# Mutating an antibody against Cas2

The target is CRISPR-associated endoribonuclease Cas2 2 from Archaeoglobus fulgidus.

Target sequence: MVVIVYVIVAYDVNVERVNRVKKFLRRYLNWVQNSLFEGELSSADLEEVKMGLREIINEDEDMVVIYRFRSADAFKREVMGIEKGLGGEEVI

Starting antibody Fv, with heavy (HC) and light (LC) chains each numbered sequentially: VH: QVQLQESGPGLVKPSQTLSLTCSFSGFSFETNGVRIGWIRQPSGKGLEWLAHIFWDDDAEYNPSLKSRLTISKDTSKNQVSLKITSVTAADTAVYFCAHIIPTGSKDEYWGQGTLVTVSS VL: DIQMTQSTSSLSASVGDRVTITCRASQSIGDRLNWYQQKPGKAVKLLIYYADQLQSGVPSRFSGSGSGTDYTLTISSLQQEDFATYFCQQRQSSSLTFGQGTKLEIK

Predicted structure:
Amino acid sequence: MVVIVYVIVAYDVNVERVNRVKKFLRRYLNWVQNSLFEGELSSADLEEVKMGLREIINEDEDMVVIYRFRSADAFKREVMGIEKGLGGEEVI
Amino acid sequence: QVQLQESGPGLVKPSQTLSLTCSFSGFSFETNGVRIGWIRQPSGKGLEWLAHIFWDDDAEYNPSLKSRLTISKDTSKNQVSLKITSVTAADTAVYFCAHIIPTGSKDEYWGQGTLVTVSS
Amino acid sequence: DIQMTQSTSSLSASVGDRVTITCRASQSIGDRLNWYQQKPGKAVKLLIYYADQLQSGVPSRFSGSGSGTDYTLTISSLQQEDFATYFCQQRQSSSLTFGQGTKLEIK
């Protein structure tokens, strides 16, 4: 059976590489806000995401943080201000 | 609540340009980072992906149709448009728009479809 | 392009039957496969993603299996409302492709 994890990917990447990170991540994950993506991935796809990010970033200048959860229910999201990304709808 | 609705001309003559509009609600490009795509289905046949457009205006097209397709968005109106040039009877189909999700994401939503007939 | 083949175009079965619909990819797609249900006059509905993950709100009688190039959708006990066309879609490449569909008819 396919093993699924929920991930949140946050990054602080130099302007010359940041668009490449965005275009790469959007194929796998949902954009939430600037430099923040999230969604479900298979374990295989998470490894592909990690490998692809390593090929784009400069480890001396850039930072990527990946939070892994068993499911989306492992955390609660609260939004202040204008709702962005997946919003406050229960449909998620 | 996410909703998508297609609108189109119904009937188009051969060699003309087919223009389609997808109007959506319950999300926006500015707040959701969405990808909207177009899929068509000729009568009694399977589904064929045509194009999609990302929130940042980047677009991807079916390679076999790429020279005839243009997808665009109007963020302020929550609309995505598709144009197909030089239509023939082979372009007769039901056209769907959809909130296309990344691999493995739930909450993919499709419109009900709009029939377009290409006939002289 | 990755071709998706559903070798059976239509299938007849009775309420309560176990039904299996198959889908083959022209190359390995790494479990990046969706199953959809299409009923006349209604929006297309996502049933299964990542080959075997059930979409929220989809009855548990639906299940997916397979890997590599060969995938199946199973309905364990067919219900009246399951009359529909079912098709698979690969998500491995950016050029998305669908199977031709399998129409499920109830006797």

Every structure and binding effect here is computed, and none has been measured.

## HC T31L

HC T31, in CDR-H1, grazes target W31, I82, E83 and K84. What is the expected affinity change with leucine here? None to speak of.

The pose shifts, but leucine still only skims the target, so its extra hydrophobic surface probably finds little to cover.

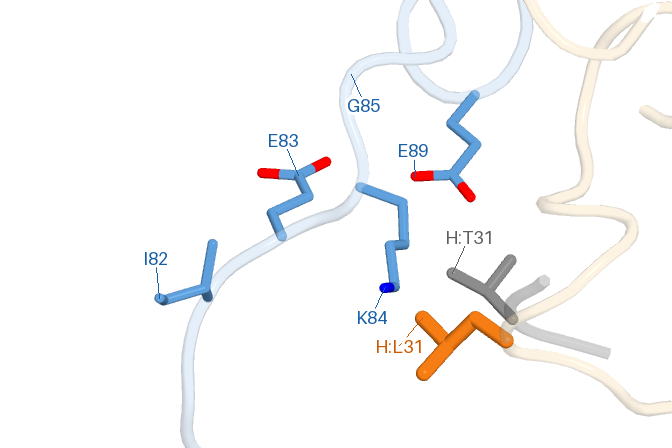
HC T31L near target I82, E83, K84, G85 and E89, with the old side chain gray, the new one orange and target residues blue. Each close-up shows one of several predicted models, with close polar atoms joined by dashes; the text counts only contacts that most of the models share.

## LC Y50Q/D52I

In CDR-L2, LC Y50 lies against target I4, L41, S42 and D45, hydrogen-bonding to D45 and the S42 backbone. LC D52 touches target M1 and hydrogen-bonds to the V2 backbone. Would glutamine and isoleucine mature affinity? No, predicted affinity erodes sharply.

No reliable pose emerges. Losing the aromatic ring or the aspartate could be responsible.

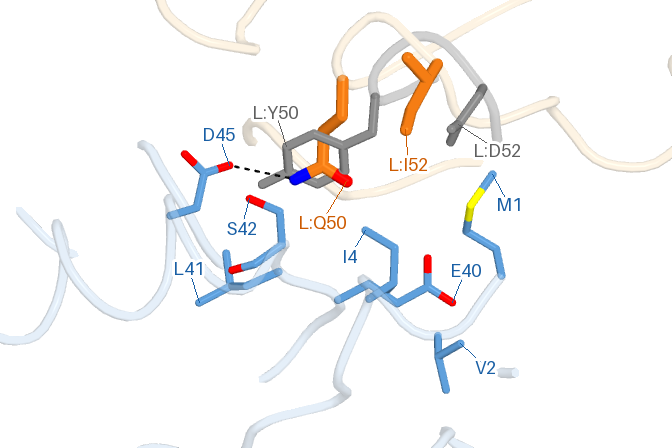
LC Y50Q/D52I with target M1, V2, I4, L41, S42 and D45.

## HC T31S and LC Y50L

Serine replaces the loosely engaged HC T31, and leucine replaces LC Y50 against target I4, L41, S42 and D45. Would you expect this to destabilise the complex? Yes, it is predicted to be less stable.

Although serine gains backbone hydrogen bonds with target G85 and L86, leucine makes only faint contact. Tyrosine's broad ring and hydroxyl probably suit this partly polar patch better.

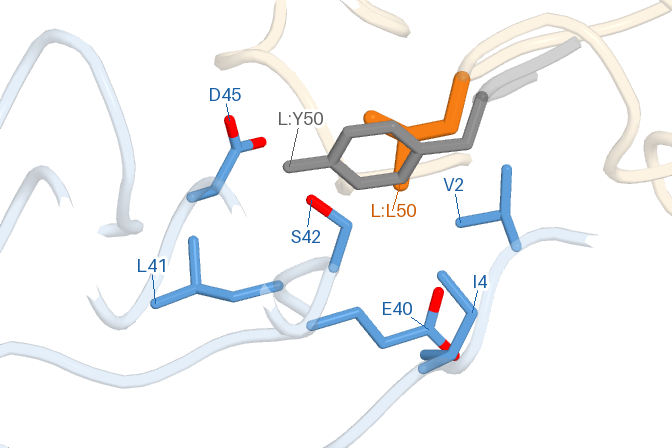
LC Y50L with target V2, I4, L41, S42 and D45.

## HC E60D/I101L and LC R32V

HC E60 (CDR-H2) forms a salt bridge with target R27, HC I101 (CDR-H3) has no steady partner, and LC R32 (CDR-L1) pairs with target D45 and E48. How should affinity respond to mutating all three? With a predicted decrease.

Aspartate keeps its bridge and leucine reaches target N30, but valine merely brushes D45. The lost charge pairing is a plausible cause.

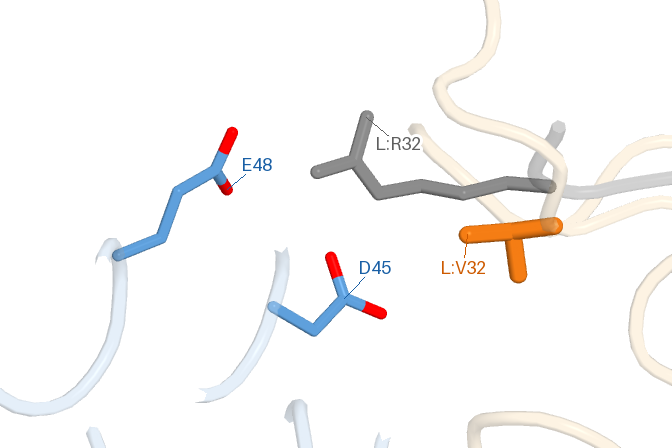
LC R32V with target D45 and E48.

## HC P102W/S105N and LC D52S

In CDR-H3, HC P102 rests on target Y28, L29 and N30, and HC S105 hydrogen-bonds to N30. LC D52 holds target M1 and V2. Are these replacements affinity-maturing? No, predicted affinity stays flat.

Tryptophan bonds to the target R27 backbone, asparagine keeps the N30 bond, and serine hardly reaches V2. Gains and losses may cancel.

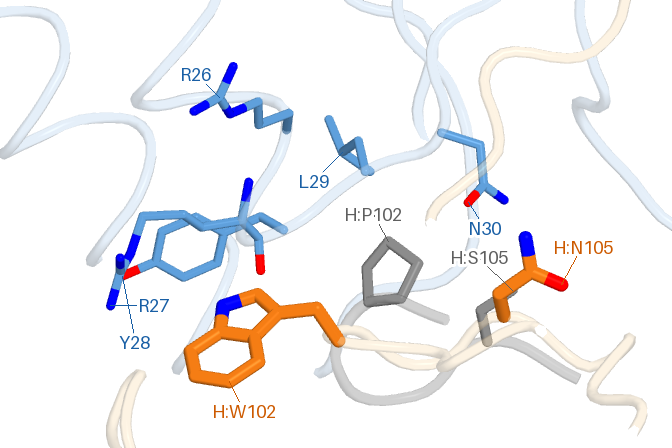
HC P102W/S105N with target R26 through N30.

## LC R32V

Here valine alone replaces the arginine bridging to target D45 and E48. Is the complex likely to be destabilised? Yes, severely, according to the prediction.

The antibody cannot be placed with confidence. This design seems to need a positive charge facing that acidic helix.

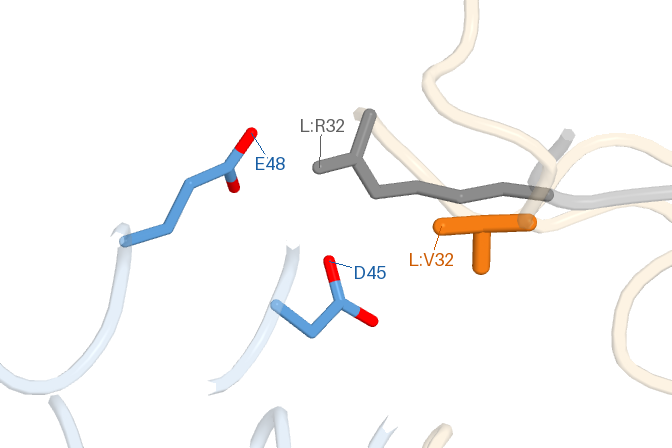
LC R32V beside target D45 and E48.

## HC E30Y and LC Y49H

HC E30, in CDR-H1, grazes target W31, while framework residue LC Y49 leans on target E40 and hydrogen-bonds to it. What happens to expected affinity with tyrosine and histidine? It falls.

The new tyrosine finds no lasting partner. Histidine keeps the hydrogen bond but loses the packing, which may contribute.

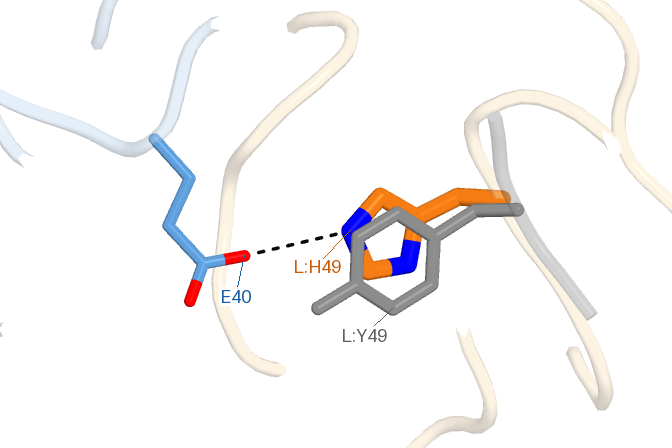
LC Y49H with target E40.

## HC E60D and LC A51T

HC E60 pairs with target R27, and LC A51, in CDR-L2, makes no steady contact. Would aspartate and threonine count as affinity maturation? Yes, predicted affinity rises, and this replaces the start as the best design so far.

The shorter acid retains its bridge, threonine brushes target V2, and LC D31 gains a hydrogen bond to target S42, though it also nears the like-charged D45. The fit may be snugger, but neither mutation can take sole credit.

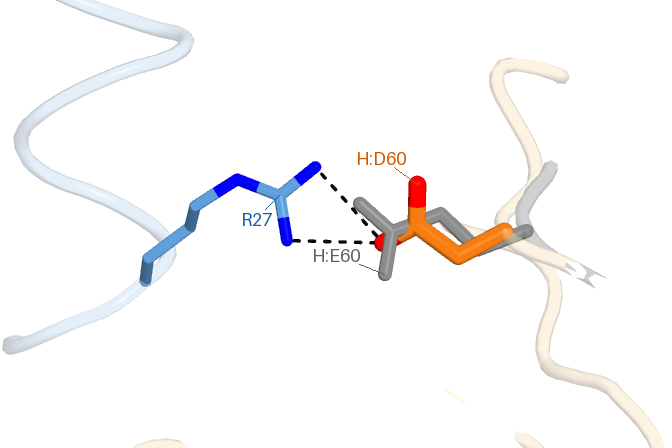
HC E60D with target R27.

## HC D56Y/D60E/P102Y

In CDR-H2, HC D56 pairs with target K22 and R26, and HC D60 with R27. HC P102 sits against target R27, Y28 and L29. Should two tyrosines and a return to glutamate destabilise the complex? Yes, modelled stability drops steeply.

The pose shifts, HC Y56 meets target W31 and N34, and HC Y102 lies on R27. HC positions 56 and 60 lose their salt bridges, and HC D58 loses target K23. Disrupted charge pairing with this basic helix is the likely cost.

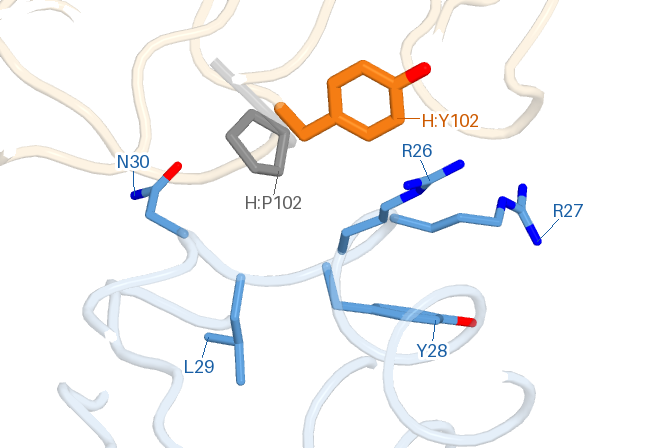
HC P102Y with target R26 through N30.

## HC I101L and LC R32V

In the best design so far, HC I101 grazes target N30 and LC R32 still bridges to target D45 and E48. What affinity change is expected from leucine and valine? A large decrease.

There is no dependable pose to inspect, but the result resembles removing the arginine alone.

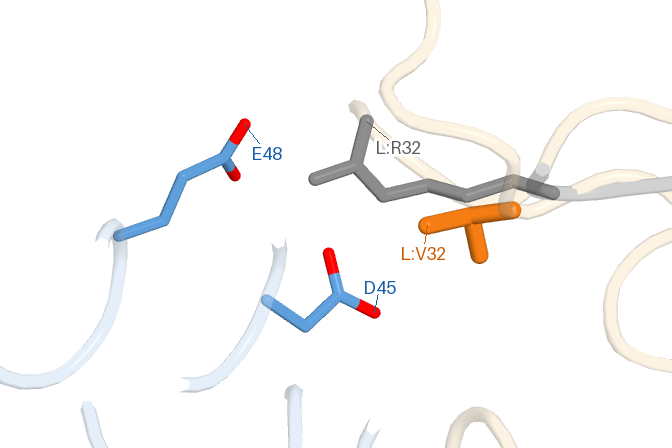
LC R32V near target D45 and E48.

## HC F29L and LC R32V

Leucine replaces HC F29, a CDR-H1 residue without steady target contact, and valine removes the LC R32 bridges to target D45 and E48. Does this pair mature affinity? No, computed affinity is far lower.

The pose is again uncertain, and the missing positive charge remains the suspect.

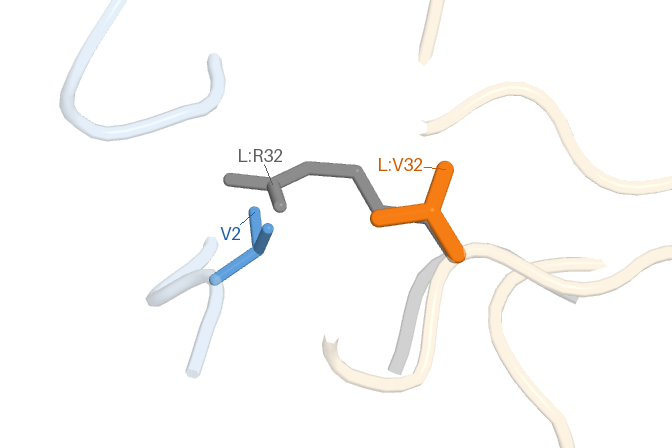
LC R32V with target V2, the old binder overlaid on the new pose.

## HC F29L/I101L/D107F

HC I101 lightly touches target N30, while HC F29 and the CDR-H3 residue HC D107 have no consistent partner. Would two leucines and a phenylalanine destabilise the complex? No, it is predicted to be stabilised, and all three are carried forward.

None of the new side chains holds the target steadily. The pose shifts, however, and LC R91 in CDR-L3 gains a salt bridge with target D45. The benefit may be indirect, through altered loop shape.

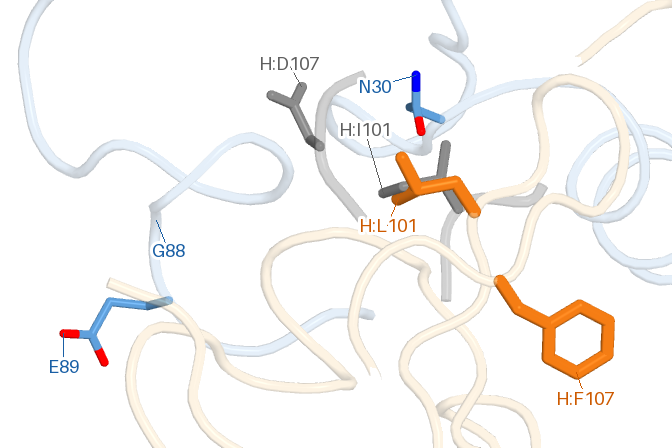
HC I101L/D107F with target N30, G88 and E89.

## HC F54Y

HC F54, in CDR-H2, lies against target R26 and R27. What should adding a hydroxyl do to affinity? Very little, the prediction says, so phenylalanine stays.

Tyrosine keeps the R26 contact. HC D60 loses its bridge to target R27 while HC K106 gains one to target E89, possibly an even trade.

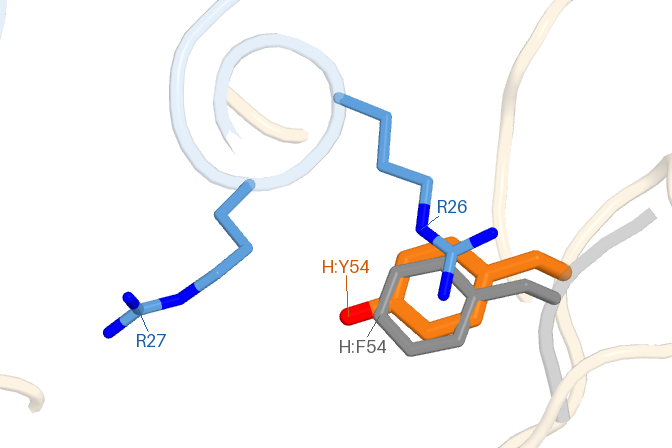
HC F54Y with target R26 and R27.

## LC R32V

LC R32 still pairs with target D45 and E48 in the best design so far. Would valine be an affinity-maturing change here? Yes, predicted affinity improves, and the mutation is kept.

Valine only skims D45, and LC Y49 loses its hydrogen bond to target E40. LC R91 now supplies a positive partner for D45, which probably makes LC R32 dispensable. The contacts do not explain why valine is actually better.

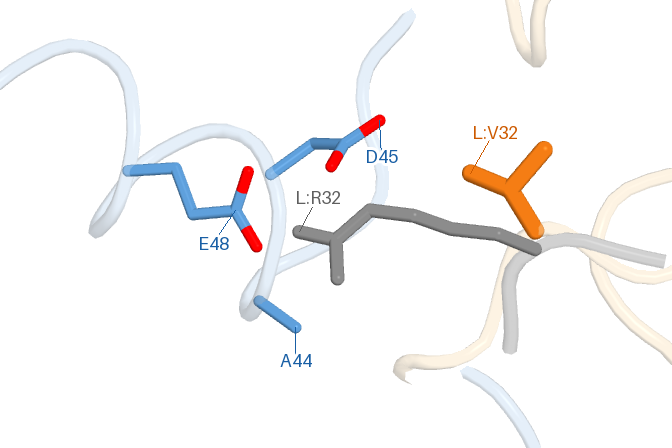
LC R32V with target A44, D45 and E48.

## HC K106A

HC K106, in CDR-H3, has no steady target contact. Would you expect trimming it to alanine to destabilise the complex? Yes, the modelled complex is less stable.

Alanine has no steady contact either, and contacts gained elsewhere leave the decline unexplained.

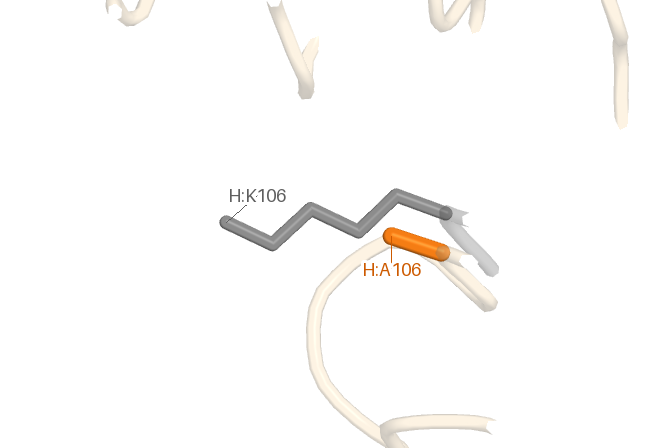
HC K106A, with no target residue close enough to draw.

## HC L101S and LC R91H

HC L101 lacks a regular partner, whereas LC R91 bridges to target D45. What is the expected affinity change with serine and histidine? A decrease.

Serine remains unengaged, and the mostly neutral histidine offers D45 a hydrogen bond in place of a salt bridge. This fits a need for positive charge there, though serine may also contribute.

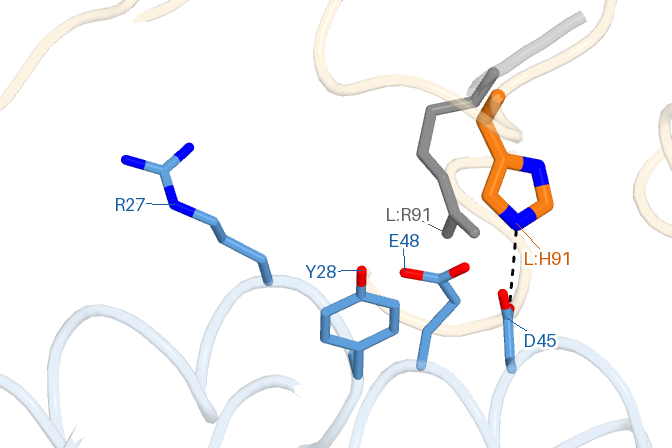
LC R91H with target R27, Y28, D45 and E48.

## What this target wants

The best design overall carries HC F29L/E60D/I101L/D107F and LC R32V/A51T. It has a confidently modelled interface and is predicted to bind far better than the start.

Final sequence: VH: QVQLQESGPGLVKPSQTLSLTCSFSGFSLETNGVRIGWIRQPSGKGLEWLAHIFWDDDADYNPSLKSRLTISKDTSKNQVSLKITSVTAADTAVYFCAHILPTGSKFEYWGQGTLVTVSS VL: DIQMTQSTSSLSASVGDRVTITCRASQSIGDVLNWYQQKPGKAVKLLIYYTDQLQSGVPSRFSGSGSGTDYTLTISSLQQEDFATYFCQQRQSSSLTFGQGTKLEIK

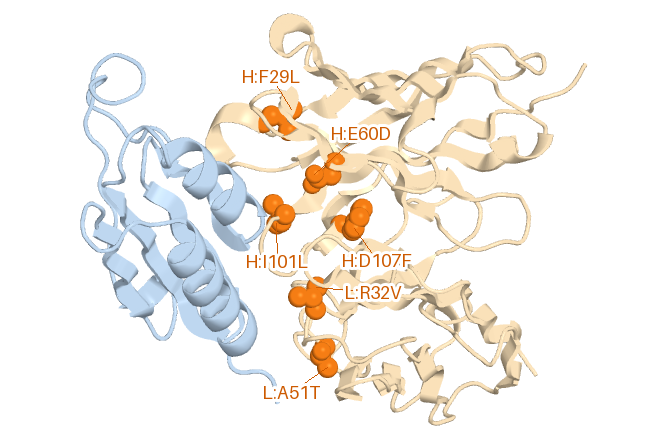
The final complex, with the target pale blue, the binder pale orange and mutated side chains as orange spheres.

The predictions favor matching the charges on two target helices. Aspartates at HC 56, 58 and 60 meet target K22, K23, R26 and R27, with aromatic HC F54 and HC W55 alongside. Target D45 prefers an arginine partner, supplied from LC 32 or LC 91 depending on the pose.

They also favor tyrosine at LC 50, which combines packing with a hydrogen bond to target D45. LC D52 holds the target's N-terminus and HC P102 covers target Y28 through N30, although a design replacing both broke even.

Avoid shrinking LC Y50, disrupting the CDR-H2 acids, or leaving target D45 without a positive partner. Keep HC K106 too, since removing even this seemingly idle side chain lowers predicted affinity.